Side-chain swaps in a minibinder designed against Csm2

Target, the CRISPR system Cms protein Csm2 from Methanobrevibacter: MASYRNQNKDNGEMKKITDEIKNCNMLKDIGIKKFVDVDDGYAYVVAENSKNLKTNQLRKFFAAIRKIEQKNSWDEIESEFYLIKPRMAVSVGRKKMPKPFYKLIMTCMEKVDIGSEEEKMENLKVFIEFFESIVAYHKYLYGE

Starting binder, 75 residues: DSDDEEDEEEARRLKLELRIELVRYIAKRVDKYFRALKNGDLSEDEEEELREKAKEDIRKAIDKYQAKMKAVESQ

Here is the predicted structure of the unmutated complex.
């Protein structure tokens, strides 16, 4: 077993965050401090509970997601956005991505594709903010 | 009137830009502290102190940017 911080409720924390995001109306409605706060923010807790996810894997998926944002409209984005899903599922099948992290990201992506085109674009920006914050805190905690 | 709606849209857009700026700032600060940890030949106590300083810097940035976002609303 890789070194472990003996945090007995780590799986519970991931599920709690996933459920809270599932219950929000749109991803953009979640305030920035909730996402990025040290120790207690979603990104910090998700990163802390994702030790087995390599920084390289996170950076690869973040790069893919950021490339999608360079498009100008939801019509151009939509197919590329949904292709992220099977790519992440492959990583789970190869045991490169923990299942709780996969479930969290799938839930976030459901909360991007809601509302008007303008709202979907705003939700996408918030999703990218969240993912970037996860990458940053993961590097801070476990960086190589 | 339409001016009020334009002002509300501008405030919302500016707040979104401030959110993005905060996240980029956090990423840059993490990189700085990560490089110092990696290159510094630090003791365990020195590493912990550096980590706590990084957390403090990030907390201050969050508070600063939240204040900026509120100021955008109040004019």

The site was mostly helical. On the target, it combined an acidic stretch (Glu118, Glu122, Glu129, Glu132), hydrophobic side chains (Ile32, Val36, Val38, Ala136, Tyr137, Tyr140) and the charged Lys33, Asp39 and Lys139. The binder's first helix ran from the acidic stretch to the target's C-terminus, while its second lay mainly against target residues 32 to 39. All structures and effects on binding came from computational prediction, and none from experiment. Each mutant was built on, and compared with, the best design so far, termed the incumbent.

(1) Swapping arginine 19 to glutamine and valine 30 to isoleucine was predicted to leave the binder about as potent as the incumbent. Binder Arg19 had formed a salt bridge with target Glu129 and a hydrogen bond to the backbone of target Ile30. Glutamine gave up both but hydrogen-bonded to Glu129. The binder's new Ile30 added target Tyr137 to its contacts with Ala136 and Tyr140. Gains and losses may have cancelled, and neither swap was kept.

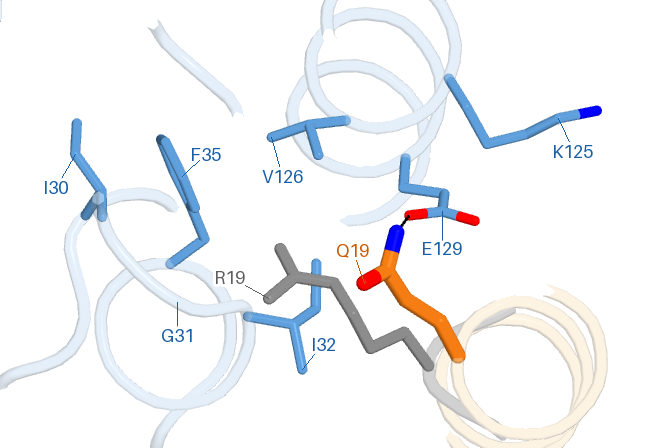
Arginine 19 to glutamine near target Ile30, Ile32 and Glu129, with the old side chain gray, the new one orange and target residues blue. These views use one predicted model apiece and draw its polar contacts as dashes; a bond that most other predictions lack is treated as absent in the text.

(2) For predicted binding, arginine 19 to proline with lysine 38 to arginine was very harmful. Proline only grazed target Ile32 and Glu129, and binder Arg12 lost its salt bridge to target Glu122. Binder Arg38 did gain a hydrogen bond to the backbone of target Glu144. Proline lacks a backbone amide hydrogen and plausibly disturbed the first helix.

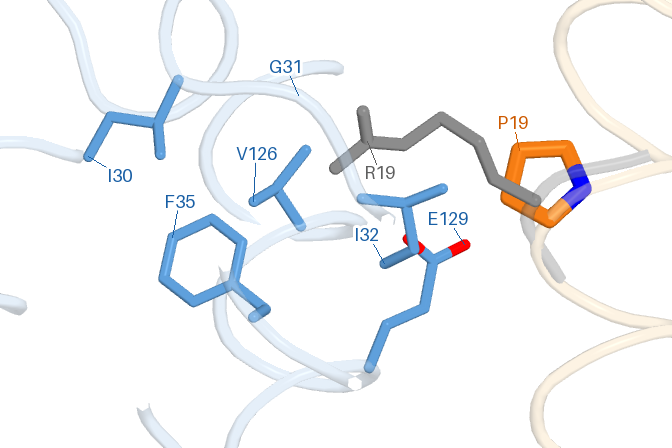
Arginine 19 to proline, beside target Ile32, Val126 and Glu129.

(3) Relative to the incumbent, phenylalanine 34 to threonine with arginine 51 to glutamate probably bound far worse in the model. No reliable complex emerged. Binder Phe34 had rested on target Lys139, Gly143 and Glu144, and binder Arg51 had brushed target Tyr140. Lost hydrophobic surface or the charge reversal could have been responsible.

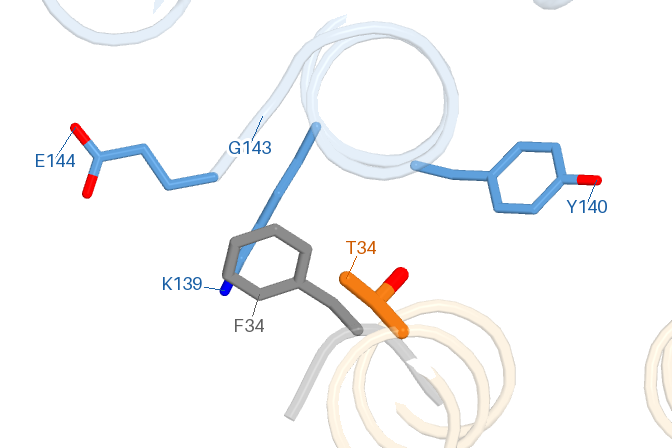
Phenylalanine 34 to threonine, with target Lys139, Tyr140, Gly143 and Glu144.

(4) Here leucine 22 to phenylalanine with arginine 51 to leucine sharply lowered predicted binding. The mutant could not be placed with confidence. Binder Leu22 had packed against target Ile32, where a rigid ring may have fitted poorly, and position 51 again lost its positive charge.

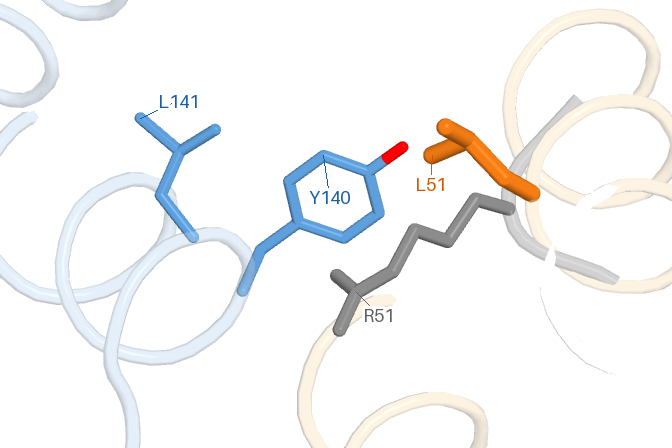
Arginine 51 to leucine near target Tyr140 and Leu141, with the mutant laid onto the earlier design's pose.

(5) For this binder, alanine 27 to isoleucine with lysine 38 to tryptophan severely hindered modelled binding. Binder Ala27 had sat at the edge of contact with target Glu132 and Ala136, as had binder Lys38 with target Glu144. Both replacements were bulkier, but the uncertain pose left crowding a conjecture.

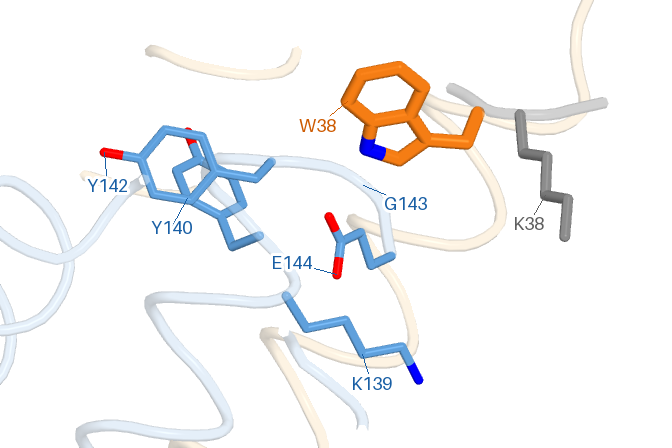
Lysine 38 to tryptophan, beside target residues from Lys139 to Glu144.

(6) Per the model, isoleucine 58 to valine with glutamine 66 to aspartate probably impaired recognition greatly. No dependable binding mode was found. Binder Ile58 had lain against target Val38, and binder Gln66 against target Lys33. Both replacements were shorter and less suited to a helix, which may have weakened the second helix's hold.

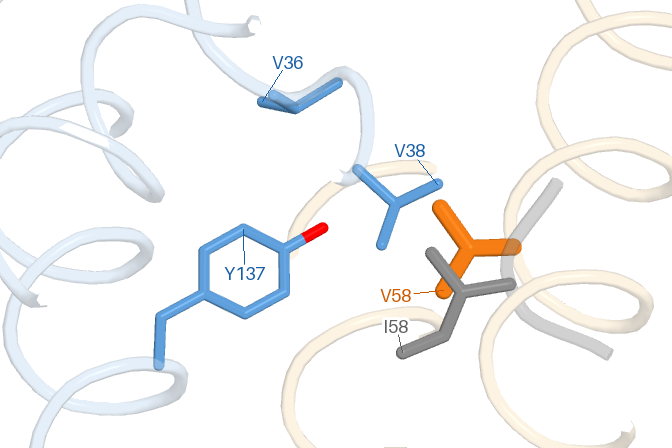
Isoleucine 58 to valine, among target Val36, Val38 and Tyr137.

(7) Valine 30 to isoleucine with aspartate 41 to asparagine was predicted to render the binder more potent. As in mutant 1, isoleucine's extra carbon reached target Tyr137 as well as Ala136 and Tyr140, plausibly filling this hydrophobic patch better. Binder loop residue 41 made no lasting target contact in either form, although an effect of removing its charge could not be excluded. This mutant became the incumbent.

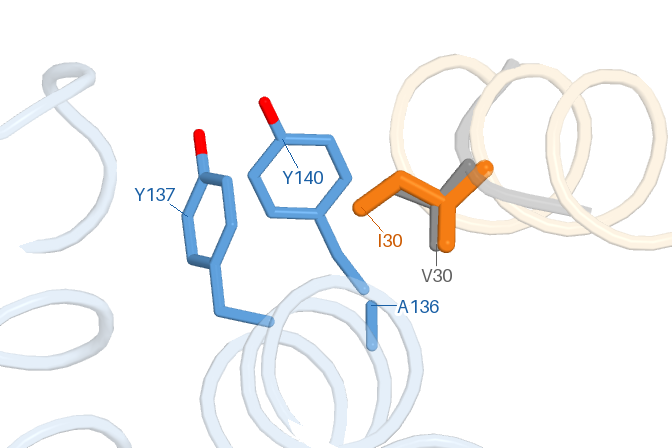
Valine 30 to isoleucine, facing target Ala136, Tyr137 and Tyr140.

(8) For computed binding, glutamate 21 to glutamine with arginine 51 to lysine was strongly detrimental. Binder residue 21 stayed clear of the target. Binder Lys51 kept arginine's packing on target Tyr140 and added a backbone hydrogen bond with it, while binder Arg19 stopped packing against target Glu129. These small shifts did not explain so large a loss.

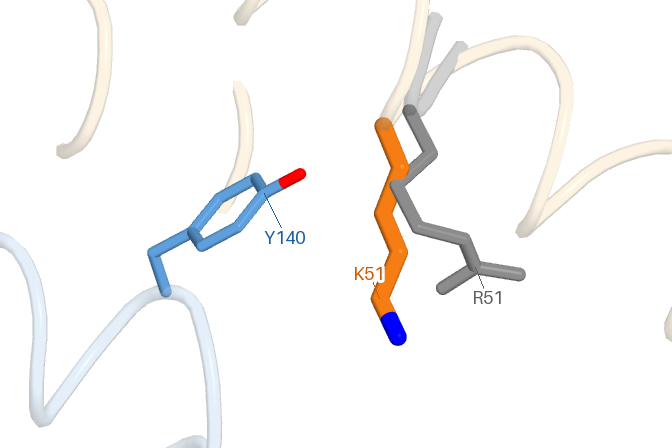
Arginine 51 to lysine, next to target Tyr140.

(9) Relative to the incumbent, a mutant combining arginine 19 to glutamine, isoleucine 20 to glycine and arginine 51 to lysine was predicted to bind better. Binder Gln19 replaced the salt bridge to target Glu129 with a hydrogen bond, and binder Lys51 again bonded with target Tyr140. Binder Ile20 had only skimmed Glu129, so glycine sacrificed little contact. Binder Leu16 newly met target Lys125, and binder Phe34 met Tyr140. Removing bulk may have let the helix settle, though no swap could be credited alone. All three were carried forward.

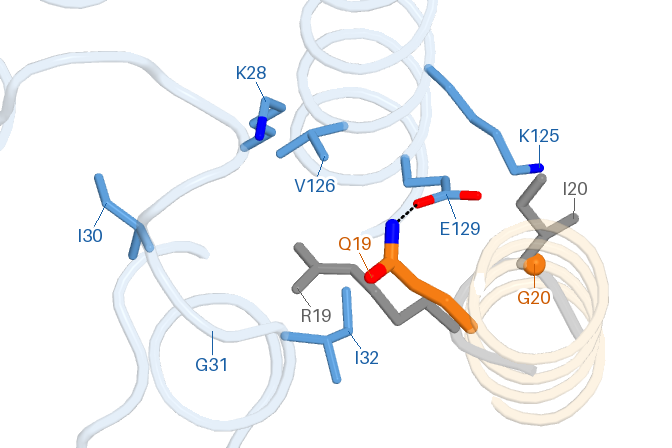
Arginine 19 to glutamine and isoleucine 20 to glycine, near target Ile32, Lys125 and Glu129.

(10) Here lysine 38 to glutamate with arginine 59 to tyrosine markedly lowered predicted binding. Binder Tyr59 still touched target Val38 but offered target Asp39 a hydrogen bond in place of a salt bridge. Binder Glu38 lost lysine's faint contact with target Glu144, which may have repelled the new negative charge.

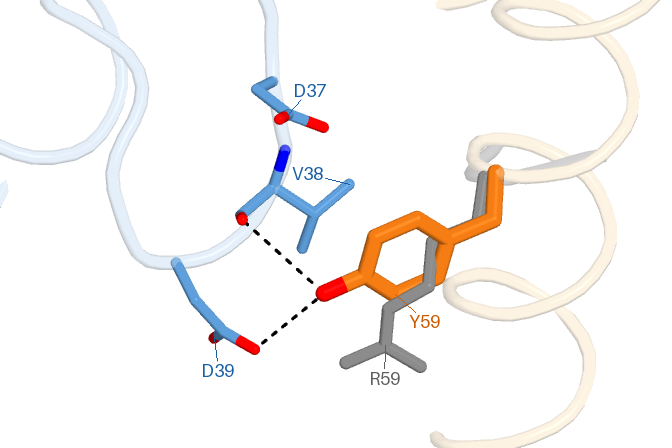
Arginine 59 to tyrosine, opposite target Asp37, Val38 and Asp39.

(11) For this binder, alanine 27 to valine with phenylalanine 34 to valine helped modelled binding. Binder Val27 packed against target Glu132, which alanine had scarcely reached. Binder Val34 retained target Lys139 but released Tyr140, Gly143 and Glu144. The ring was evidently dispensable in this setting, and modest growth at position 27 may have improved the fit. The mutant became the incumbent.

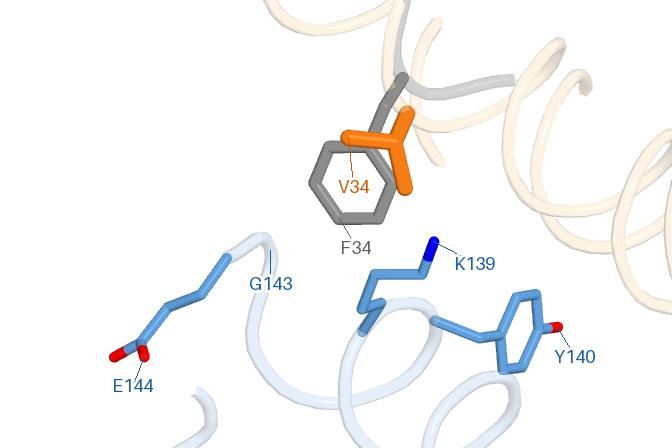
Phenylalanine 34 to valine, with target Lys139, Tyr140, Gly143 and Glu144.

(12) Per the model, arginine 59 to lysine with glutamine 66 to valine probably left recognition intact. Binder Lys59 preserved both the packing on target Val38 and the salt bridge to Asp39, as suited another long cation. Binder Val66 still touched target Lys33, although binder Lys55 slipped off target Tyr140. The incumbent stood.

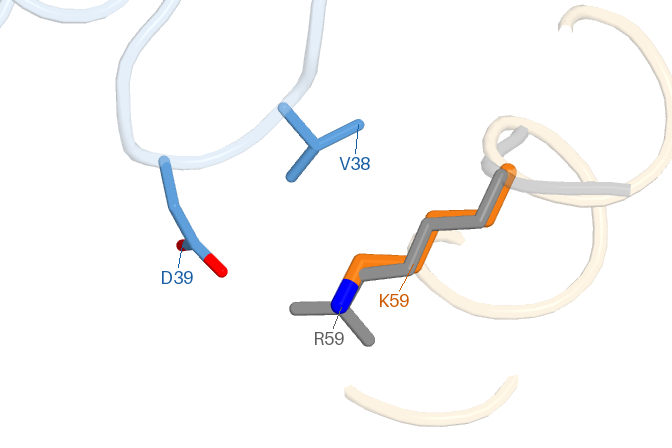
Arginine 59 to lysine, facing target Val38 and Asp39.

(13) Leucine 16 to glutamine with arginine 59 to lysine left the binder's expected potency about the same. Binder Gln16 traded packing on target Glu122 for a hydrogen bond and stayed against target Lys125, while binder Lys59 again paired with target Asp39. The charged surface around position 16 apparently accepted either kind of side chain. Neither swap was kept.

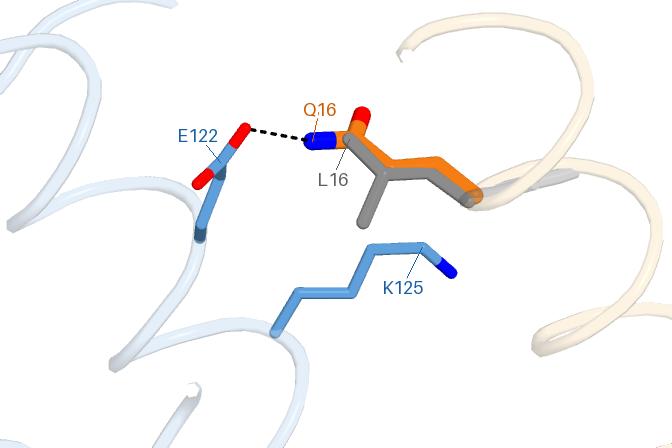
Leucine 16 to glutamine, beside target Glu122 and Lys125.

(14) For predicted binding, arginine 12 to asparagine with glutamine 19 to asparagine was inconsequential. Binder Asn12 replaced salt bridges to target Glu118 and Glu122 with a hydrogen bond to the latter. The shortened binder Asn19 lost target Glu129 but kept Ile32. These polar links, probably exposed to water, seemed to contribute little, and the incumbent remained.

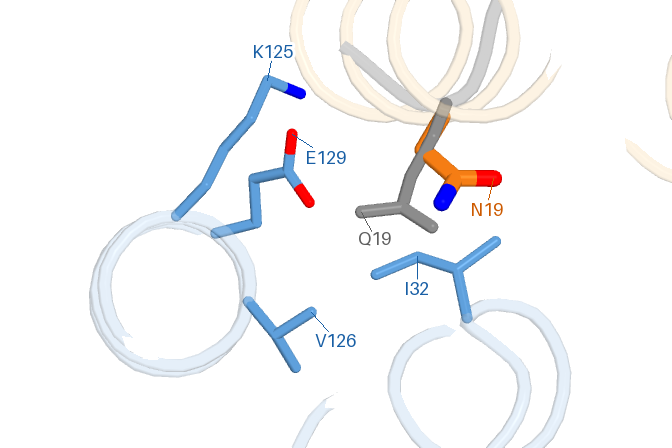
Glutamine 19 to asparagine, near target Ile32, Val126 and Glu129.

(15) Relative to the incumbent, glutamine 19 to arginine with glutamine 66 to alanine was computed to bind about equally. Binder Arg19 regained its hydrogen bond to the backbone of target Ile30 and packed on Ile32 and Val126, without recovering the Glu129 salt bridge. Binder Ala66 no longer reached target Lys33, suggesting that this contact was optional. Neither swap was adopted.

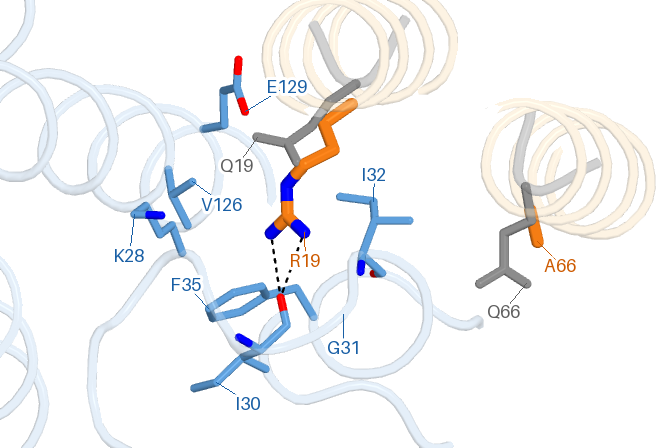
Glutamine 19 to arginine and glutamine 66 to alanine, with target Ile30, Ile32, Val126 and Glu129.

(16) Here isoleucine 62 to valine with glutamine 66 to valine kept predicted binding steady. The smaller binder Val62 held target Asp37 but lost Lys33 and Val36, while binder Val66 stayed on Lys33. New contacts may have compensated, as binder Ile58 met target Tyr137 and binder Asp63 formed a salt bridge with Lys33. The incumbent was retained.

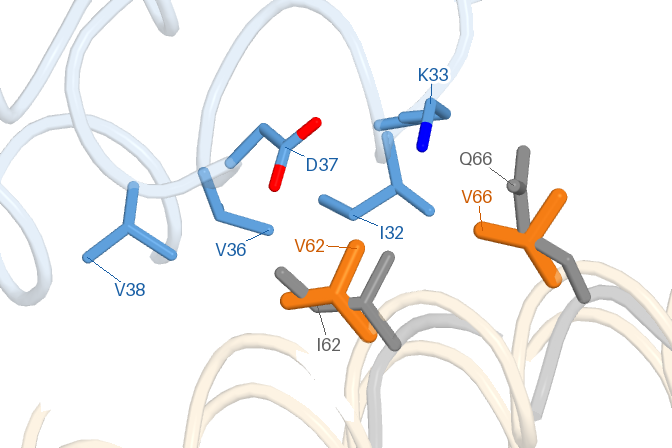
Isoleucine 62 to valine and glutamine 66 to valine, along target Lys33, Val36 and Asp37.

(17) For this binder, arginine 12 to leucine with arginine 59 to tyrosine was neutral for modelled binding and was not kept. Binder Leu12 packed on target Glu122 without arginine's salt bridges, and binder Tyr59 lost target Asp39 and hardly met Val38. Neither charge appeared essential. This cast suspicion on binder Glu38 in mutant 10, although the incumbent had since changed.

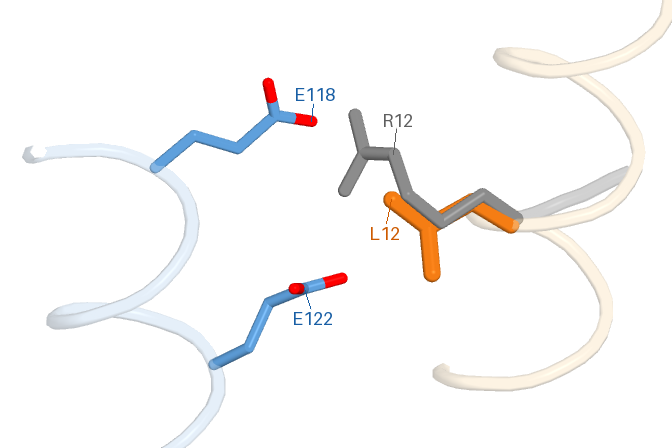
Arginine 12 to leucine, opposite target Glu118 and Glu122.

(18) Per the model, lysine 51 to tyrosine with glutamine 66 to tryptophan probably impaired recognition severely. Binder Tyr51 kept lysine's contacts with target Tyr140, and binder Trp66 still lay on target Lys33. However, binder Lys55 lost Tyr140 and binder Ile62 lost target Val36. Each loss had been tolerated elsewhere, so the contacts explained little; ring bulk or the missing charge may have mattered.

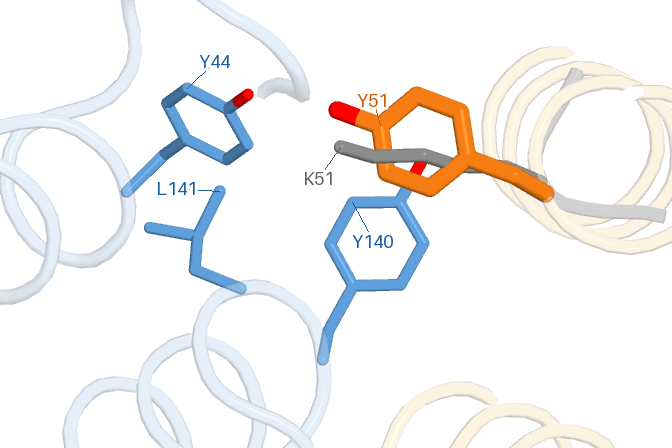
Lysine 51 to tyrosine, near target Tyr44, Tyr140 and Leu141.

(19) Isoleucine 58 to methionine with glutamine 66 to glutamate was predicted to leave the binder about equally potent. The flexible binder Met58 moved from target Val38 to Tyr137 and Tyr140, exchanging hydrophobic partners. Binder Glu66 and Asp63 both formed salt bridges with target Lys33, to no evident advantage. The incumbent stood.

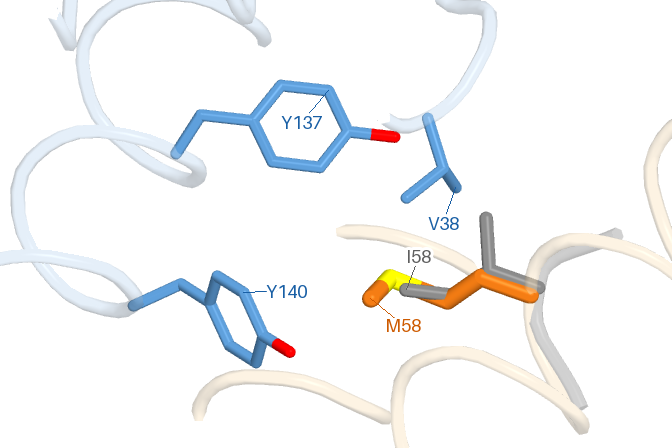
Isoleucine 58 to methionine, among target Val38, Tyr137 and Tyr140.

The best design was mutant 11, which had a confidently modelled interface and was predicted to bind far better than the starting binder. Its new residues were Gln19, Gly20, Val27, Ile30, Val34, Asn41 and Lys51.

Final binder: DSDDEEDEEEARRLKLELQGELVRYIVKRIDKYVRALKNGNLSEDEEEELKEKAKEDIRKAIDKYQAKMKAVESQ

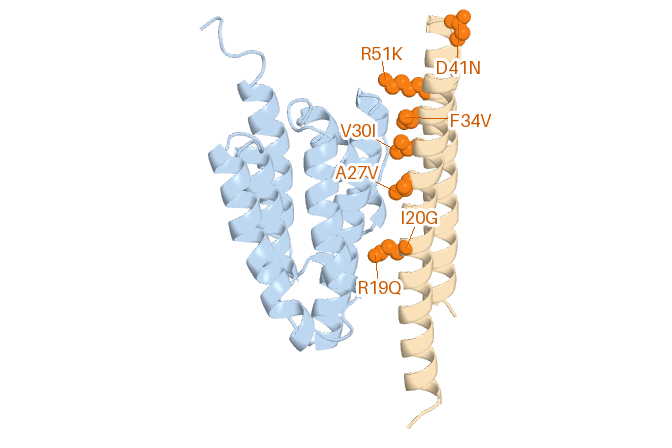
The whole final complex, with the target pale blue, the binder pale orange and side chains that differ from the start as orange spheres.

Overall, the predictions favored moderately sized aliphatic side chains along the middle of the interface. Binder Ile30 covered target Ala136, Tyr137 and Tyr140, flanked by binder Val27 on target Glu132 and binder Val34 on target Lys139. Binder Leu22 and Met69 met target Ile32, binder Ile26 and Ile62 met target Val36, and binder Ile58, for which methionine also served, met target Val38. Lysine or arginine was favored at binder position 51, beside target Tyr140. Salt bridges from binder Asp31 to target Lys139 and from binder Lys55 to target Asp39 persisted but were never varied. Binder positions 12, 16, 19, 59 and 66 accepted several side chains, and their salt bridges appeared optional.

Because swaps always came in groups, the cautions were provisional. The predictions argued against proline at binder position 19, replacing binder Lys38, removing the positive charge at 51, large rings at 22 or 66, and shortening 58 together with aspartate at 66.